Biochemist: The target is a DUF1488 domain-containing protein from Paraburkholderia sp. PGU19, possibly just one domain of it.

Its sequence is: MAASNELRIMRRGGDLFFNHVYDDTILMIQVTHECLADVFGSEGAPDQDVKTLQANLSAIVKVATEKALRGEASPIRVTVADF

The starting design, a 94-residue minibinder, is: PAPLRGNEAYQLKSIDSFLKSKDAKADELQKLLEKEKGLSPEKAKKAVDRFVDVMEDQKKNGSKDFKKDMKKAASEAGVDYLWVMSNIMMLAMQ

Predicted structure:
Amino acid sequence: MAASNELRIMRRGGDLFFNHVYDDTILMIQVTHECLADVFGSEGAPDQDVKTLQANLSAIVKVATEKALRGEASPIRVTVADF
Amino acid sequence: PAPLRGNEAYQLKSIDSFLKSKDAKADELQKLLEKEKGLSPEKAKKAVDRFVDVMEDQKKNGSKDFKKDMKKAASEAGVDYLWVMSNIMMLAMQ
């Protein structure tokens, strides 16, 4: 059960990184600390940022996928400006 | 289409970065195979050695067949290619 954790999230420089598969391509998505706080209401602690990311994954992936399709290379930054 | 090609180029950069700390990253990937995919230590080590061989060949020779070779290596180990590449990319970022 615990070994089936599907979403591996890495924290680096305050931002969260994770991989998403789209159209047989791996997209590395970076969500800024500020986006998690200001757009999605995270309290800012690392565990709260992870929970906030997981709770809003669909919206984040949608933005990142659209940016990738417009030609942005990984890591695809999802920021406050995207909302 | 052309927009997603930049993400494939990022995978190649990740290979180079992984290999800069090859021994540590290979050990971590082996542990992930054991814990998340249930491979025995012996099978996990064999799989990682194959993945590293494919990555080193790509870096040295610019293999046109990297994706095909890595998919074959993953299949031989009984693990999903996308899982393997995703974790290689995550480990490479550390």

What is the site like?

Structural biologist: It is mostly strands, including target Met10, Asn19, Val21, Ile26 and Met28, bordered by loops carrying Arg8, Asp24 and Glu72 to Pro75. The binder meets it chiefly with helices 1 and 5. Every structure and outcome here is computed, and none is measured.

Biochemist: With that design as the parent sequence, would p.Lys71Met be expected to raise or lower binding?

Structural biologist: Neither, most likely, so the parent sequence stays. Binder Lys71 in helix 4 forms a salt bridge with target Asp24, while methionine finds no steady partner. Binder Lys67 also pairs with Asp24, which may make this bridge dispensable.

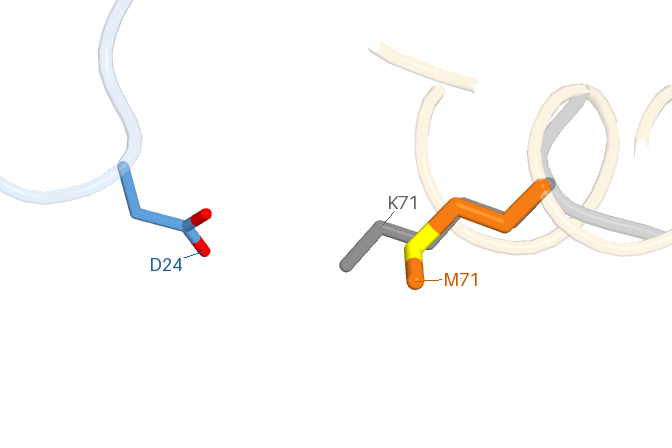
The p.Lys71Met swap near target Asp24, with the old side chain gray, the new one orange and target residues blue. The close-ups each come from a single predicted structure, whose polar contacts are dashed; only those that persist from model to model count as bonds in the text.

Biochemist: Imagine a mutant with p.Pro3Lys, p.Leu4Arg and p.Tyr10His, all in helix 1. How would its affinity compare?

Structural biologist: Lower than the parent's, by prediction. Arg4 gains a salt bridge to target Asp23, but Pro3's packing on target Leu69 and Leu4's on Ala68 disappear. His10 keeps only Ser74 from tyrosine's patch of Met28, Ser74 and Pro75. The new charge pair probably cannot repay so much nonpolar contact.

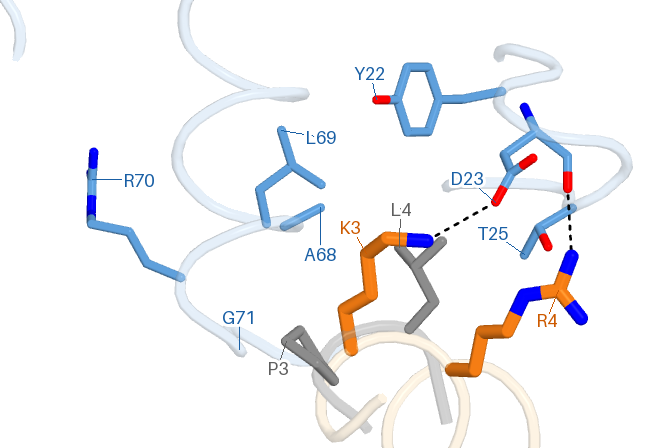
The p.Leu4Arg and p.Pro3Lys swaps near target Asp23, Ala68 and Leu69.

Biochemist: How does binding shift, if at all, with p.Gly6Met?

Structural biologist: It isn't predicted to shift. Gly6 in helix 1 only grazes target Ala73. Methionine rests against it, but covering one small loop residue apparently adds little.

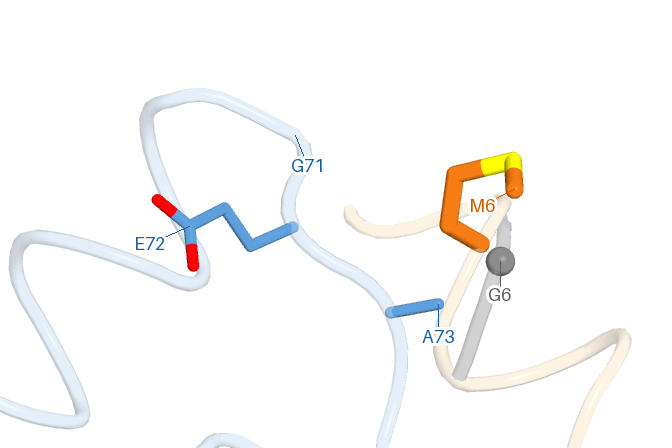
The p.Gly6Met swap beside target Gly71, Glu72 and Ala73.

Biochemist: What's the effect of p.Leu82Arg, p.Met89Gly and p.Met90Ile together?

Structural biologist: Negative, in the model. In helix 5, Arg82 keeps target Val21 but loses Ile26, Gly89 also gives up packing on Ile26, and Ile90 no longer reaches Met10 or Met28. Thinner hydrophobic cover is the likely cause, and glycine may loosen the helix, though no swap can be singled out.

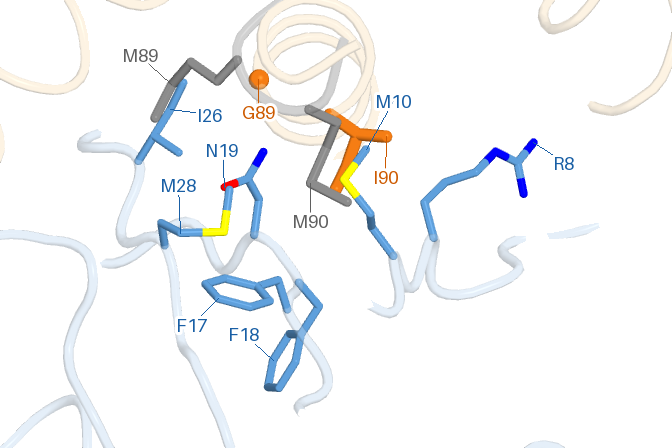
The p.Met90Ile and p.Met89Gly swaps near target Met10, Asn19, Ile26 and Met28.

Biochemist: Is the p.Asn7Trp mutant predicted to bind more strongly?

Structural biologist: No, it is expected to bind more weakly. Asn7 in helix 1 packs against target Leu27 and hydrogen-bonds to the backbones of Glu72 and Ser74, plus Ser74's side chain. Tryptophan lies against Thr25 and Ile26 instead, and its bulk seems a poor substitute for those bonds.

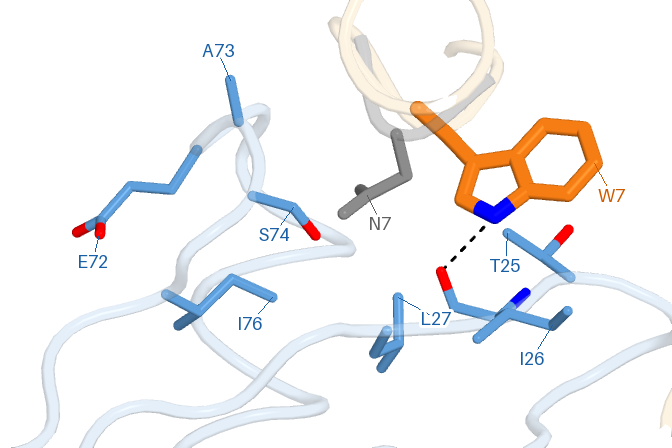
The p.Asn7Trp swap among target Thr25, Ile26, Glu72 and Ser74.

Biochemist: Is it true that p.Asn7Lys would leave binding unaffected?

Structural biologist: No, predicted binding drops. Lysine makes none of asparagine's hydrogen bonds and merely brushes target Thr25, and binder Lys71 loses its bridge too. Polarity alone seems insufficient: an amide can both donate and accept hydrogen bonds, whereas lysine only donates.

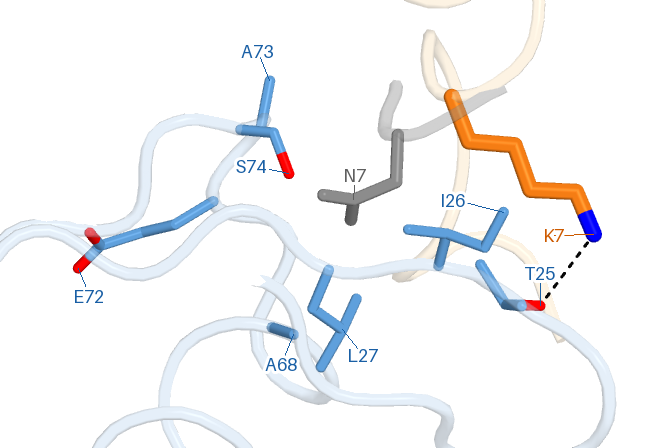
The p.Asn7Lys swap near target Thr25, Glu72 and Ser74.

Biochemist: Should p.Pro3Tyr raise or lower binding?

Structural biologist: Neither, by prediction. Tyrosine keeps proline's contact with target Leu69, adds Tyr22 and Ala68, and hydrogen-bonds to Asp23. However, binder Leu4 loses Ala68, and Asn7 loses Leu27 and its bond to the Ser74 backbone. Gains and losses may cancel, and the parent sequence is still the starting design.

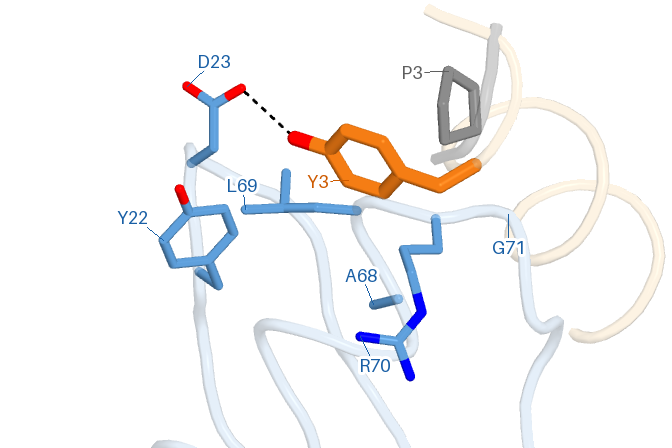
The p.Pro3Tyr swap near target Tyr22, Asp23, Ala68 and Leu69.

Biochemist: Suppose the only difference is p.Leu82Tyr. How would affinity compare?

Structural biologist: Predicted affinity is higher, and this mutant becomes the parent sequence. Tyrosine retains leucine's packing on target Val21 and Ile26, then extends to Asp24, touching it and hydrogen-bonding to it. A ring with a polar tip plausibly suits a hydrophobic patch with an acidic edge.

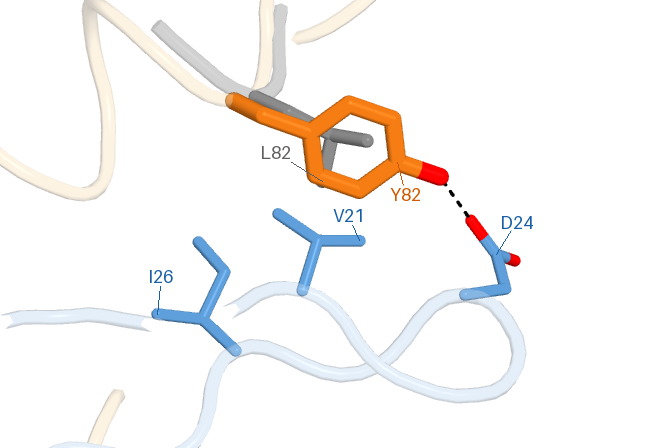
The p.Leu82Tyr swap against target Val21, Asp24 and Ile26.

Biochemist: Which way, if any, does binding move with p.Pro1Asn, p.Asn7Gln and p.Tyr10Phe?

Structural biologist: Upward, in the model, so all three join Tyr82 in the parent sequence. Gln7 preserves the hydrogen bonds to target Glu72 and Ser74 and adds packing on Thr25. Phe10 covers Met28, Ser74 and Pro75 just as tyrosine does, and neither residue at position 1 has a steady contact. Binder Leu4 also picks up target Leu69. The longer amide may help, but the credit can't be divided.

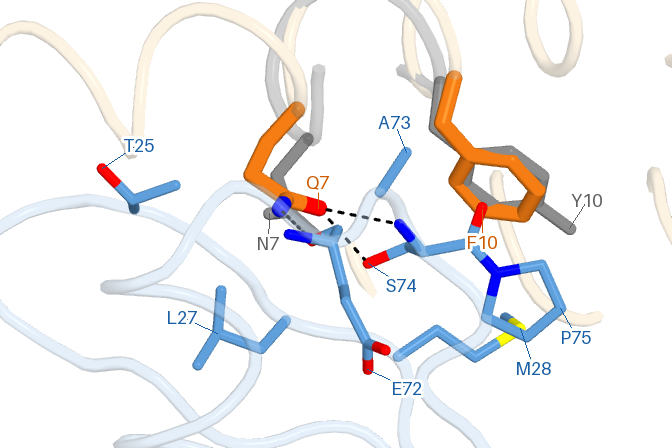
The p.Asn7Gln and p.Tyr10Phe swaps near target Thr25, Met28, Ser74 and Pro75.

Biochemist: What's the effect of p.Gln7Trp, p.Lys71Arg and p.Met93Leu?

Structural biologist: Negative, and the predicted drop is large. Trp7 loses the hydrogen bonds to the target loop and touches only Thr25. Arg71 still bridges to Asp24. Leu93 in helix 5 still packs on target Met10, Phe17 and Met28, though methionine's backbone bond to Arg12 gives way to packing. Trp7 is the main suspect, given its earlier showing alone, but the others may contribute.

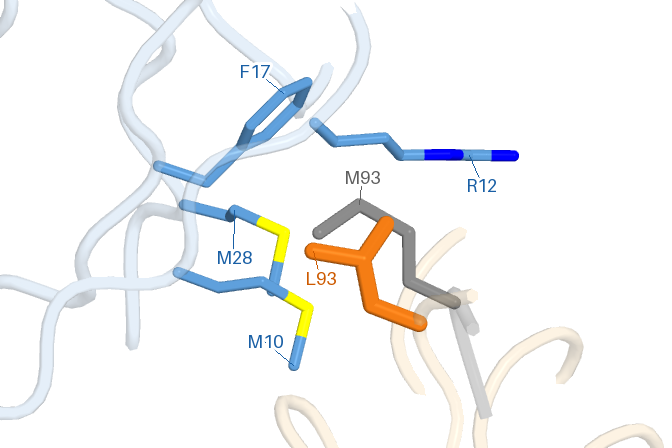
The p.Met93Leu swap against target Met10, Arg12, Phe17 and Met28.

Biochemist: Is the p.Leu32Gln mutant expected to bind more strongly?

Structural biologist: No, it is predicted to be comparable. Either side chain at this helix 2 position only skims target Arg8, so there seems little to gain or lose.

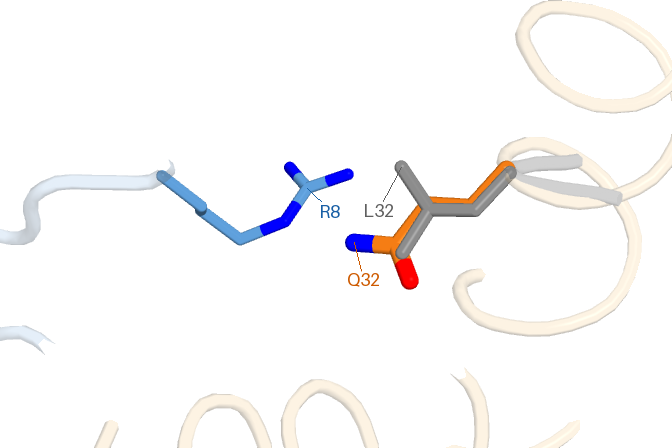
The p.Leu32Gln swap near target Arg8.

Biochemist: Would p.Gln7His, p.Tyr82Phe and p.Met89Val leave binding unaffected?

Structural biologist: No, modelled binding falls. His7 hydrogen-bonds to the backbone of target Ile26, abandoning Glu72 and Ser74. Phe82 keeps tyrosine's packing but has no hydroxyl for Asp24, and the shorter Val89 loses Ile26. Any of these losses could matter.

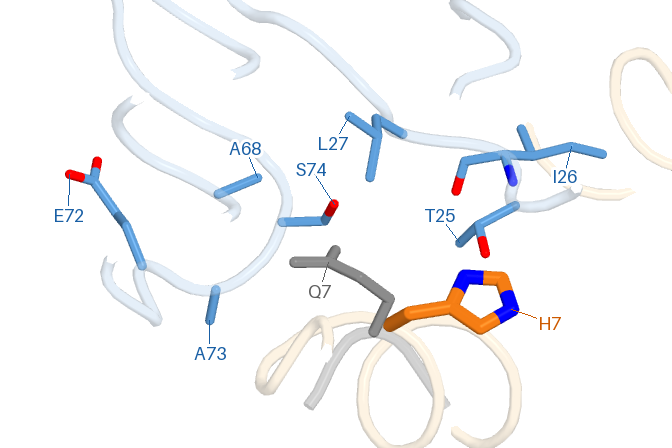
The p.Gln7His swap near target Thr25, Ile26, Glu72 and Ser74.

Biochemist: Would you expect p.Met85Lys to raise or lower binding?

Structural biologist: Lower it, most likely. Both side chains at this helix 5 position pack on target Ile26, and a few contacts even appear elsewhere, so the contacts don't explain it. Perhaps a charge is costly beside that hydrophobic residue.

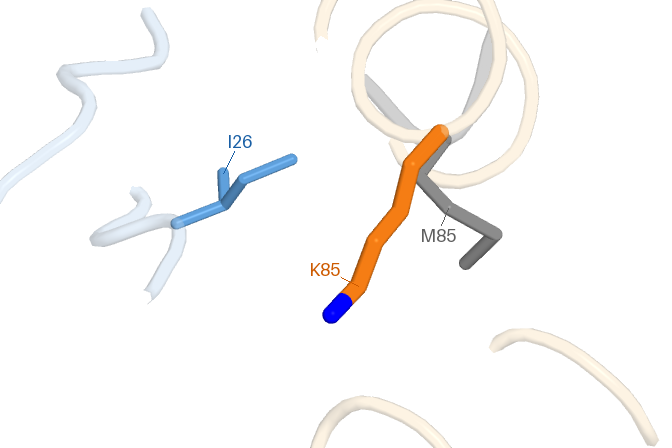
The p.Met85Lys swap beside target Ile26.

Biochemist: Picture the parent sequence with just p.Tyr82Ala. How does affinity compare?

Structural biologist: It is computed to be lower. Alanine hardly reaches target Val21 and Ile26, and loses Asp24 entirely. With alanine below tyrosine, and tyrosine above leucine, this position seems to reward spanning the whole patch.

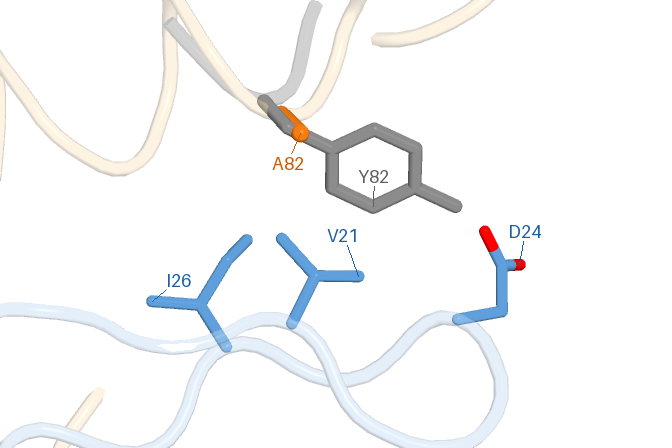
The p.Tyr82Ala swap near target Val21, Asp24 and Ile26.

Biochemist: Does binding shift with p.Pro3Arg, p.Gln7Glu and p.Phe10Leu?

Structural biologist: It is predicted to shift downward. Arg3 still touches target Leu69. Glu7 keeps the bond to Ser74's side chain but loses both backbone bonds, perhaps because a carboxylate cannot donate as an amide does. Leu10 misses Pro75, and binder Met90 slips off target Arg8 and Met28. The swaps' separate shares are unknown.

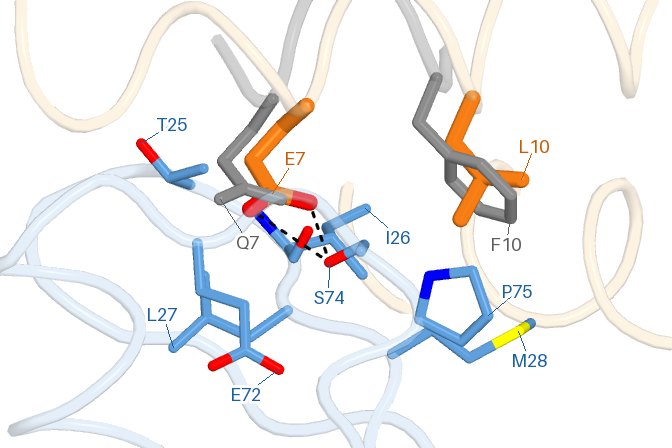
The p.Gln7Glu and p.Phe10Leu swaps near target Met28, Glu72, Ser74 and Pro75.

Biochemist: And, what does p.Glu36Ser do to binding?

Structural biologist: Neutral is the prediction, so it isn't kept. Glu36 in helix 2 forms a salt bridge with target Arg8, and serine makes no lasting contact. Like Lys71's, this bridge appears to contribute little, possibly because water competes for the charges.

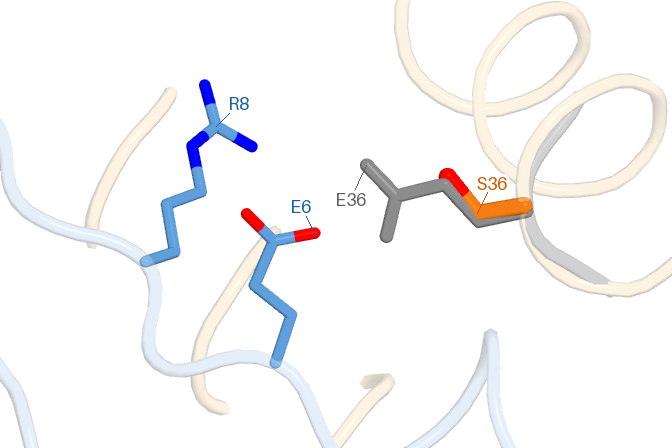
The p.Glu36Ser swap near target Glu6 and Arg8.

Biochemist: Which design is best overall?

Structural biologist: The one carrying p.Pro1Asn, p.Asn7Gln, p.Tyr10Phe and p.Leu82Tyr. It is predicted to bind far better than the start, with a confidently modelled interface.

Its sequence is: NAPLRGQEAFQLKSIDSFLKSKDAKADELQKLLEKEKGLSPEKAKKAVDRFVDVMEDQKKNGSKDFKKDMKKAASEAGVDYYWVMSNIMMLAMQ

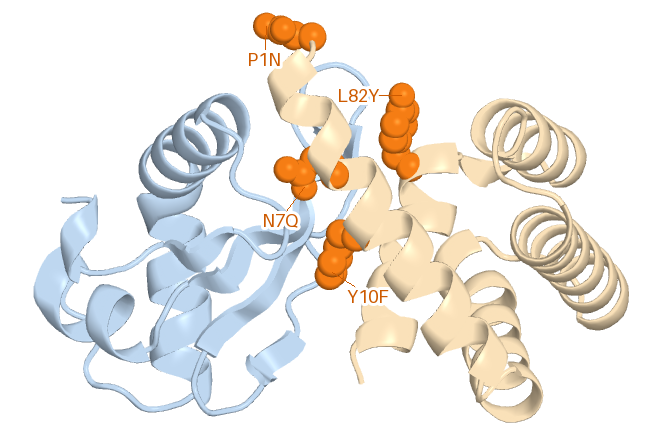
The final complex, with the target pale blue, the binder pale orange and side chains that differ from the start as orange spheres.

Biochemist: So what does this target want from a binder?

Structural biologist: The predictions favor an amide, glutamine or asparagine, at binder position 7 to hydrogen-bond with target Glu72 and Ser74, and tyrosine at 82 to cover Val21 and Ile26 while bonding to Asp24. They favor methionine over lysine at 85. Less certainly, since these changed only in groups, they favor phenylalanine or tyrosine at 10, leucine at 4, and methionines at 89, 90 and 93 over the target's hydrophobic strands.

The salt bridges from binder positions 36 and 71 each look optional, and extra contact at 3 or 6 brings no predicted gain. The models argue against tryptophan or lysine at 7, a small side chain at 82, and thinning or adding charge to the cover around target Ile26.